# Designing a minibinder against a YbaB/EbfC family protein

The target was a YbaB/EbfC family nucleoid-associated protein from Crocinitomicaceae. Its site was mostly helical, with an acidic stretch beside a glycine-rich loop and a hydrophobic surface formed by helices near both ends of the chain.

Target sequence: MNQKMFGFDQKAMMLQMQQALEESKNRLEQAVVSGESGGGLVCIELNGNRKLKSLTINTPIQTMEKEDLEDLLAIALERALEKANALNDQEVSSSARQFIPGL

Starting binder, 84 residues in three helices: SDKFLPGETLKEYIARSKRELAERSAEEQDAEFAERSARLLRKADAWVERLVAAGASEEEVLKARLARAFLAKLIKQPAPPGLQ

In silico complex, binder last:
Amino acid sequence: MNQKMFGFDQKAMMLQMQQALEESKNRLEQAVVSGESGGGLVCIELNGNRKLKSLTINTPIQTMEKEDLEDLLAIALERALEKANALNDQEVSSSARQFIPGL
Amino acid sequence: SDKFLPGETLKEYIARSKRELAERSAEEQDAEFAERSARLLRKADAWVERLVAAGASEEEVLKARLARAFLAKLIKQPAPPGLQ
Repeated sequence: MNQKMFGFDQKAMMLQMQQALEESKNRLEQAVVSGESGGGLVCIELNGNRKLKSLTINTPIQTMEKEDLEDLLAIALERALEKANALNDQEVSSSARQFIPGL
Repeated sequence: SDKFLPGETLKEYIARSKRELAERSAEEQDAEFAERSARLLRKADAWVERLVAAGASEEEVLKARLARAFLAKLIKQPAPPGLQ
């Protein structure tokens, strides 16, 4: 018995899914999210794969305590990570929806 | 919120932001992700079961099983190296 059933090509579907997986990885790589703190004093950008794209401090650092700056950096980073995680969750659902109705 | 509240000082902003982030512990976030992922997999498994129960063709059942395997791969994609 060949691997085809009534016009269905299992290999072609598996290749389609492999392509969708690669396209999903690429979309996450290209997407950018940001976390901010201090009303914009610190902005950290990550891509959907949680790689750092930029870190910006929008004030002269001489005007604030070291500990405050460190706290603002940590807050911005955690917020950016939360957004990257949410983007990944959305990507899983949307990509799976291509093949699974009702997701 | 990323924004200052009316009249809020920088120290107050930092303290509030830290409390908000601490209320969402990494362990709780990991558990929430695991539960959402499990729910998606259960929906995919239920779809396969519904097709079998309805007498769907071997082709349609196989498509559904392949789609379930694809979802598992999406969930298990390794995270790239993060901030170091």

All structures and effects here were computed by modelling and comparing interfaces, and none was measured. Replaced residues always belong to the binder.

## The helical contacts and their edges

Round 1 put histidine in place of Arg36 and arginine in place of Gln77. The predicted effect was neither stronger nor weaker binding. Position 36 traded a salt bridge with target Asp89 for a hydrogen bond to target Ser93. Position 77 gave up packing against target Leu21 and Lys25 and hydrogen-bonded to target Ser24. The starting design stayed.

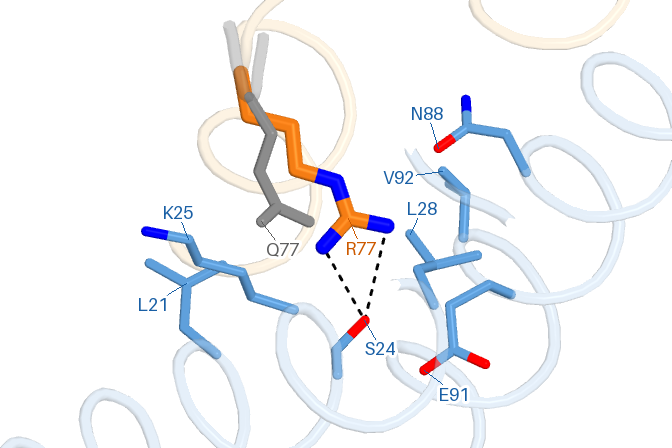
Arginine in place of Gln77 near target Leu21, Ser24 and Lys25, with the old side chain gray, the new one orange and target residues blue. Dashes in these pictures mark polar contacts in a single prediction; some don't hold up in repeat predictions, and the text doesn't count them.

Round 2 put asparagine in place of Asp2 and valine in place of Leu21. The pair enhanced predicted affinity and became the best design so far. Asp2 had formed a salt bridge with target Arg79 but sat near the like charge of target Glu36. Asparagine hardly engaged the target, and binder Glu20 paired with Arg79 instead. Valine kept contact with target Glu78 but lost Ile75. Relieving repulsion may have helped, though neither replacement was tested alone.

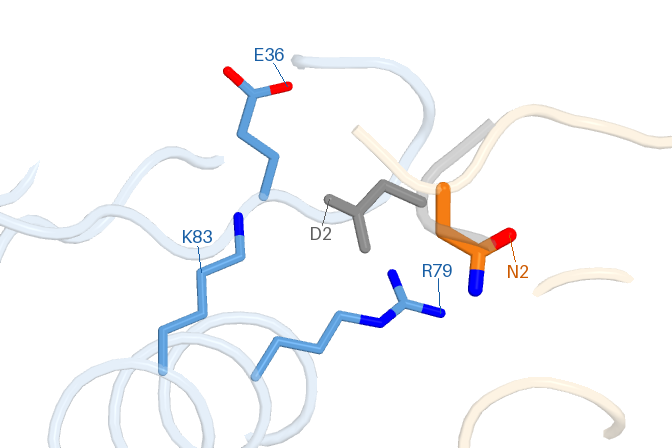
Asparagine in place of Asp2, with target Glu36, Arg79 and Lys83.

Round 3 tried lysine in place of Ile14 and leucine in place of Pro80. Against the best design so far, it ranked about equally for predicted binding and was not kept. Lysine left target Leu72 and formed salt bridges with target Asp68 and Asp71, but binder Lys11 lost its own, perhaps cancelling the gain. Leu80 only grazed the target loop around Arg50, where proline had rested.

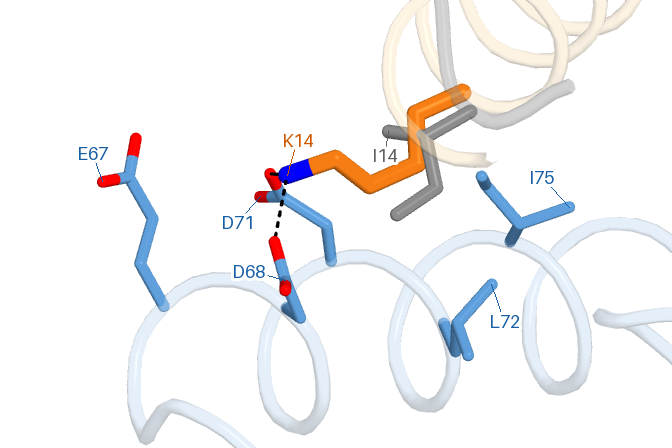
Lysine in place of Ile14, with target Asp68, Asp71 and Leu72.

Round 4 used lysine in place of Arg36 and isoleucine in place of Leu66. Per the model, recognition probably stayed intact, and the pair was not adopted. Lysine preserved the salt bridge to target Asp89. On helix 3, isoleucine kept target Met14 and exchanged Met17 for Gln10 and Met13, so both positions retained their chemical roles.

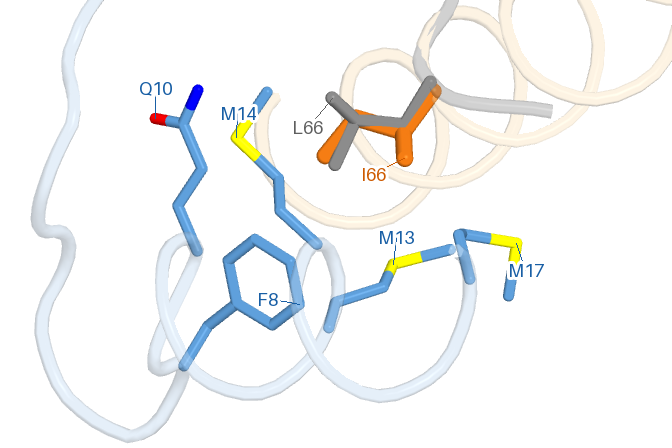
Isoleucine in place of Leu66, with target Gln10, Met13, Met14 and Met17.

Round 5 combined methionine in place of Ile14, phenylalanine in place of Leu40 and threonine in place of Phe70. This variant was expected to bind far more weakly than the best design so far. Phe70 had nestled among target Met17, Ala20, Leu21, Ser95 and Phe99, whereas threonine reached only Met17. Methionine lost target Asp71, and Phe40 settled against target Ser93. Losing the large ring was the likeliest cause, although it was not isolated.

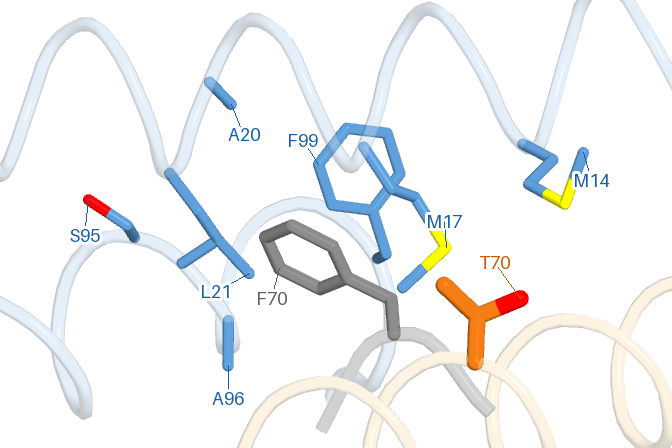
Threonine in place of Phe70, with target Met17, Ala20, Leu21 and Phe99.

Round 6 put alanine in place of Arg36 and asparagine in place of Glu59. Carrying both, the binder was predicted to bind much as before, so neither was kept. The salt bridge to target Asp89 and the packing against target Phe8 both vanished, which suggested that these contacts contributed little.

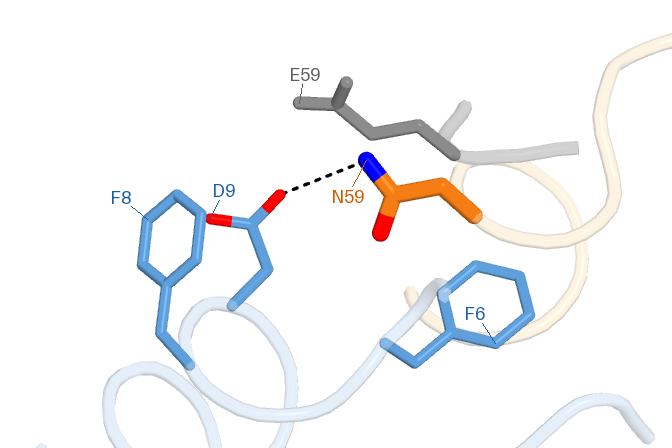
Asparagine in place of Glu59, with target Phe6, Phe8 and Asp9.

## Helix 1 and the regions flanking it

Round 7 introduced arginine in place of Ser17, isoleucine in place of Ala79 and glutamine in place of Leu83. The predicted effect was weaker binding. Arg17 still lay against target Ile75 but lost serine's hydrogen bond to target Arg79, which also parted from binder Tyr13 and Glu20. A bulky cation may have disturbed that network. In the binder's tail, position 83 let go of target Leu52, while position 79 remained marginal.

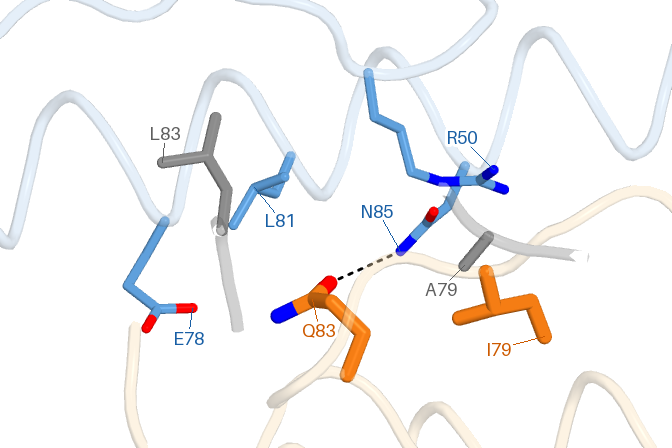
Glutamine in place of Leu83 and isoleucine in place of Ala79, with the old binder laid onto the new pose and target Arg50, Glu78, Leu81 and Asn85 drawn.

Round 8 tried threonine in place of Phe4 and tyrosine in place of Ile14. Together they reduced predicted affinity. Phe4 had covered target Gly38 and Gly39, and threonine found no lasting partner. Tyrosine kept target Asp68 and Leu72 but lost Asp71, while binder Leu10 lost its packing. Either replacement could have loosened this end of helix 1.

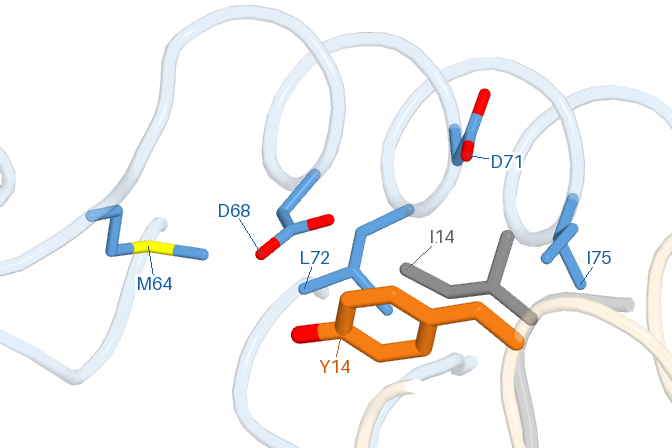
Tyrosine in place of Ile14, with target Asp68, Asp71 and Leu72.

Round 9 brought glutamine in place of Ser17, alanine in place of Arg24 and arginine in place of Trp47. Compared with the best design so far, it ranked lower for predicted binding. Glutamine kept serine's contacts, but binder Tyr13 again lost its hydrogen bond to target Arg79. Alanine removed the salt bridge to target Glu82, and Arg47 held target Pro101 but not Ile100. Any of these losses could have contributed.

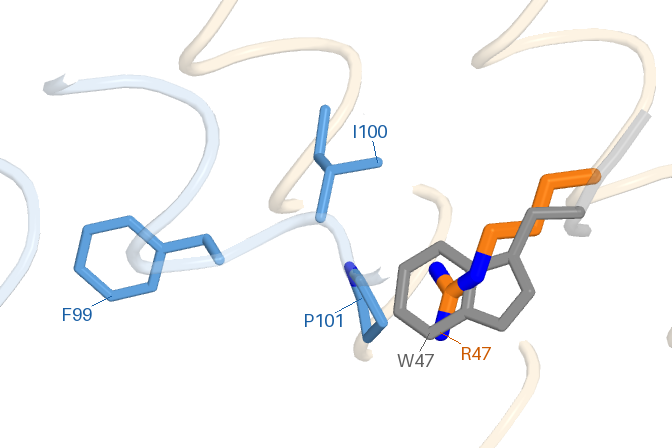
Arginine in place of Trp47, with target Phe99, Ile100 and Pro101.

## The glycine loop and the hydrophobic surface

Round 10 put tryptophan in place of Tyr13, glutamine in place of Glu59 and phenylalanine in place of Leu71. Per the model, recognition was probably badly impaired. Tryptophan touched more of the target but lacked tyrosine's hydrogen bonds to target Arg79 and the Gly38 backbone. Gln59 left target Phe8, and position 71 moved from target Ile100 to Ala96. Binder Leu66 lost target Met14 and Met17, hinting that the added bulk had displaced helix 3.

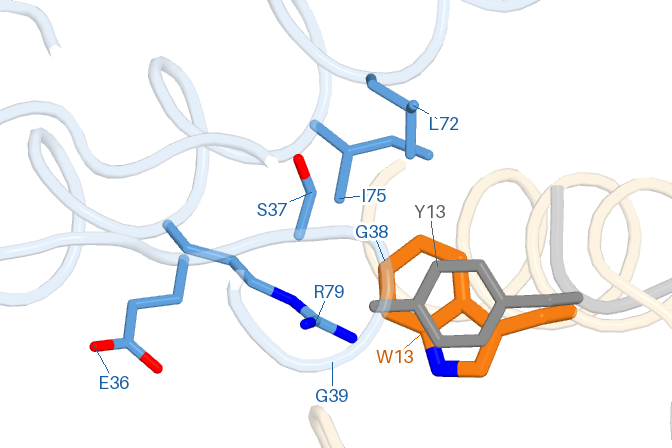
Tryptophan in place of Tyr13, with target Ser37, Gly38, Leu72 and Arg79.

Round 11 used leucine in place of Tyr13, histidine in place of Arg24 and tryptophan in place of Arg68. The variant was expected to bind on par with the best design so far and was not kept. Leucine touched only target Gly38, histidine lost the salt bridge to target Glu82, and position 68 still just brushed target Ile100. The contacts did not explain this tolerance, but Tyr13's hydrogen bonds were apparently dispensable here.

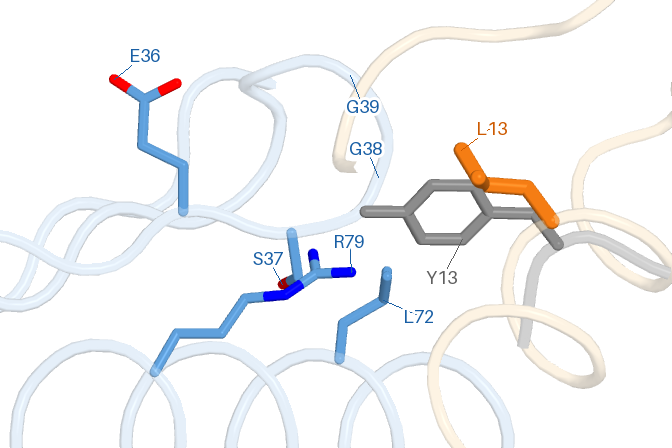
Leucine in place of Tyr13, with target Gly38, Leu72 and Arg79.

Round 12 paired alanine in place of Ile14 with phenylalanine in place of Leu74. With these, the binder was predicted to be far weaker. Alanine lost target Asp68 and Leu72. Phenylalanine kept target Leu21 and Ser95 but exchanged Ala96 for Ser24 and Val92, and binder Leu66 again left target Met14 and Met17. Too little bulk on helix 1, too much on helix 3, or both could have been responsible.

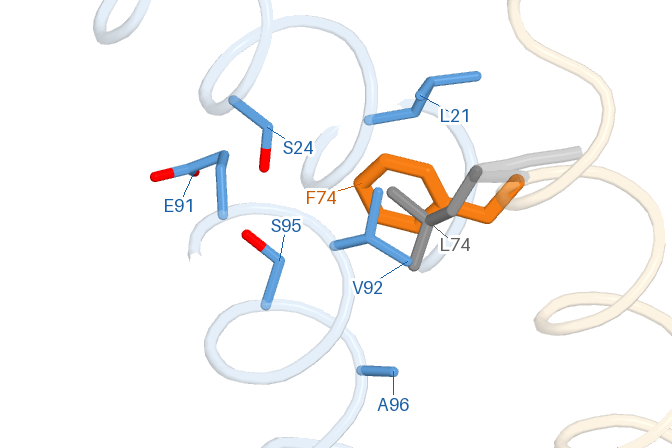
Phenylalanine in place of Leu74, with target Leu21, Ser24, Val92 and Ala96.

Round 13 tried asparagine in place of Arg24, leucine in place of Lys43 and lysine in place of Glu58. The predicted effect on binding was about nil, and none was retained. A hydrogen bond replaced the salt bridge to target Glu82, leucine rested on target Leu103 as lysine had, and position 58 lost target Met5. These peripheral positions seemed undemanding.

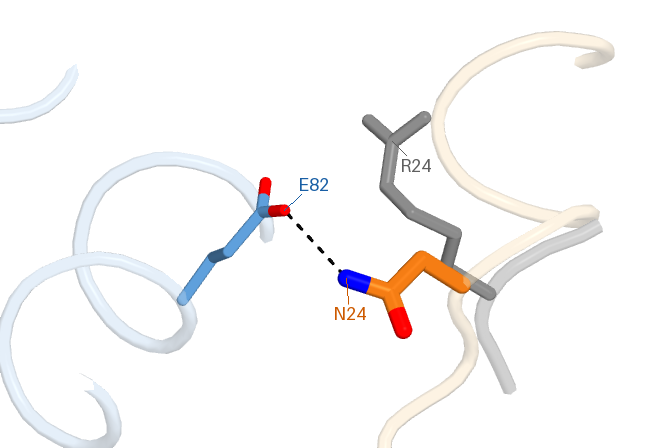
Asparagine in place of Arg24, with target Glu82.

Round 14 put histidine in place of Tyr13 and phenylalanine in place of Ala67. The pair sharply reduced predicted affinity. Histidine kept only target Gly38, as leucine had without a penalty, which pointed toward position 67. Alanine there had fitted against target Phe99 and Ile100. Phenylalanine added target Ala96, but binder Leu66 lost target Met17, consistent with crowding.

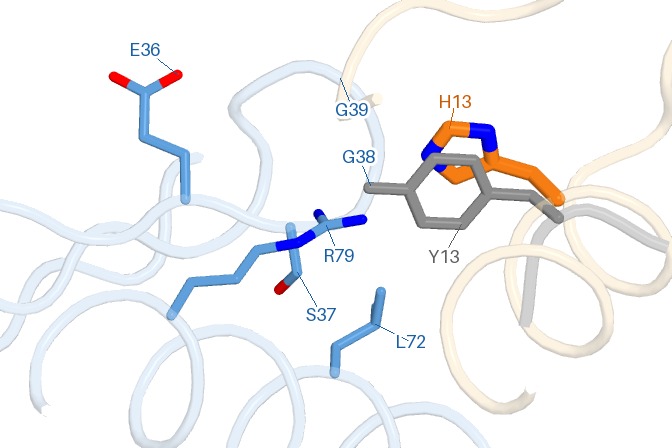
Histidine in place of Tyr13, with target Ser37, Gly38, Leu72 and Arg79.

Round 15 used arginine in place of Lys18 and leucine in place of Ala67. It ranked far below the best design so far for predicted binding. Arginine preserved the salt bridge to target Asp71. Leucine reached target Met13, while binder Leu66 lost target Met14 and Met17. A second large side chain at 67 strengthened the inference that only a small one fitted.

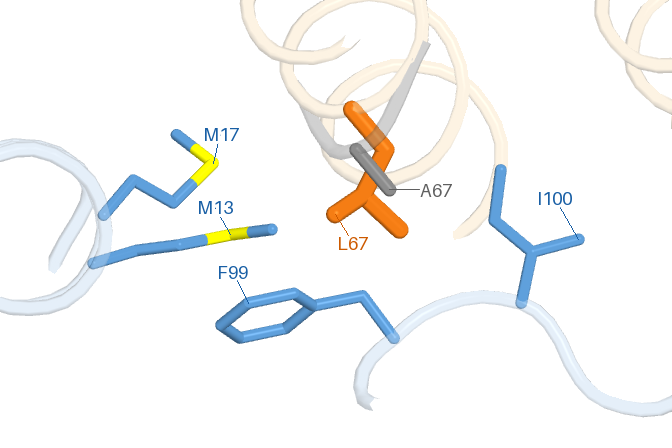
Leucine in place of Ala67, with target Met13, Met17, Phe99 and Ile100.

## The far end of helix 3 and its surroundings

Round 16 combined aspartate in place of Tyr13, lysine in place of Arg36 and phenylalanine in place of Leu74. Per the model, recognition was probably impaired. Aspartate retained only the hydrogen bond to the target Gly38 backbone, and lysine still paired with target Asp89. Phe74 repeated its shift away from target Ala96. It may again have been too large, though burying an acid at 13 could also have hurt.

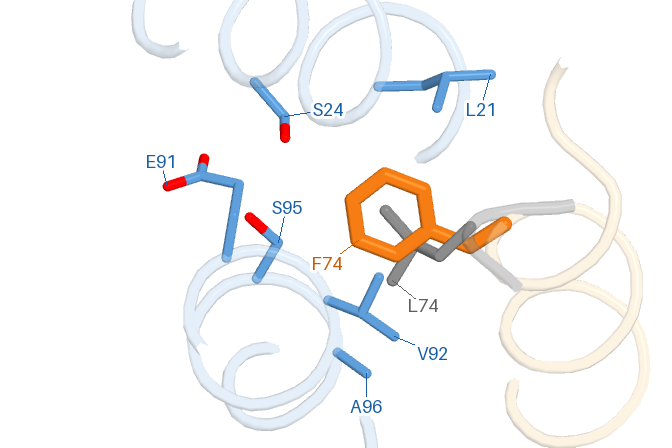
Phenylalanine in place of Leu74, with target Leu21, Val92, Ser95 and Ala96.

Round 17 introduced arginine in place of Trp47, arginine in place of Gln77 and asparagine in place of Pro78. The variant was expected to bind more strongly and became the best design so far. Arg47 again kept only target Pro101. Position 77 switched from packing against target Leu21 to hydrogen-bonding with its backbone. Asn78 settled against target Asn88 and Val92, where proline had made no lasting contact. Both arginines had appeared earlier without a gain, making Asn78 a plausible but unproven contributor.

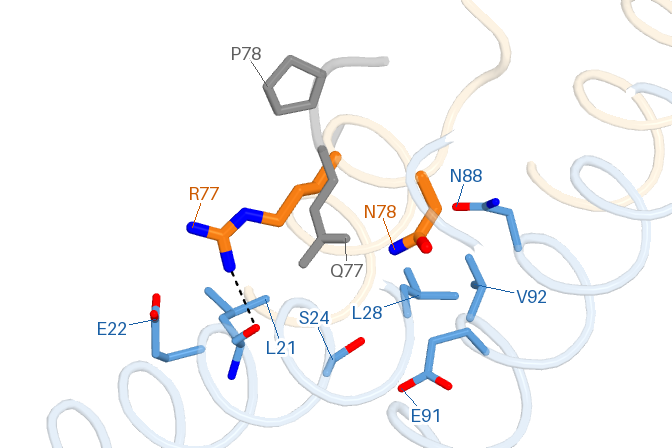
Arginine in place of Gln77 and asparagine in place of Pro78, with target Leu21, Asn88 and Val92.

## The whole interface

The round 17 design was the overall best, with a confidently modelled interface and far better predicted binding than the start. It carried Asn2, Val21, Arg47, Arg77 and Asn78.

Final sequence: SNKFLPGETLKEYIARSKREVAERSAEEQDAEFAERSARLLRKADARVERLVAAGASEEEVLKARLARAFLAKLIKRNAPPGLQ

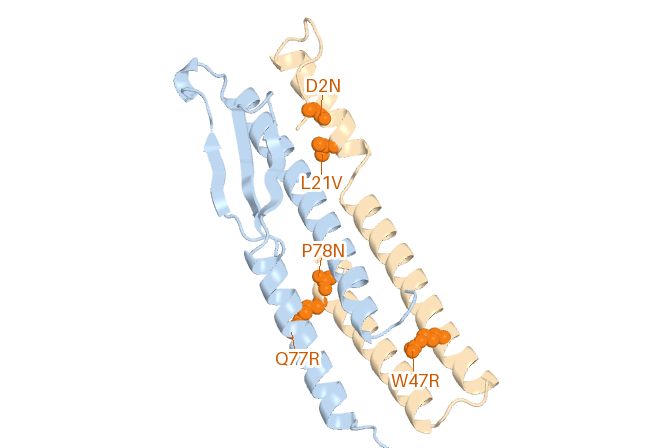
The final complex, with the target pale blue, the binder pale orange and side chains that differ from the start as orange spheres.

The predictions favored a closely fitted hydrophobic face on binder helix 3: an aliphatic residue at 66, alanine at 67, a large ring at 70, and leucines at 71 and 74. These covered target Met17, Leu21, Ala96, Phe99 and Ile100. Every variant that enlarged 67, 71 or 74, or shrank 70, fared worse, though always alongside other replacements.

On and before helix 1, they favored Phe4 over the target's glycine loop, tyrosine or leucine at 13, isoleucine or lysine at 14, and positive charges facing target Asp68 and Asp71. Target Arg79 appeared best served by a small Ser17 together with Glu20, with position 2 left neutral near target Glu36.

Binder positions 24, 36, 43, 58 and 59 tolerated change, and the best design had polar residues at 77 and 78. Above all, the predictions argued against crowding helix 3 or giving up its central ring.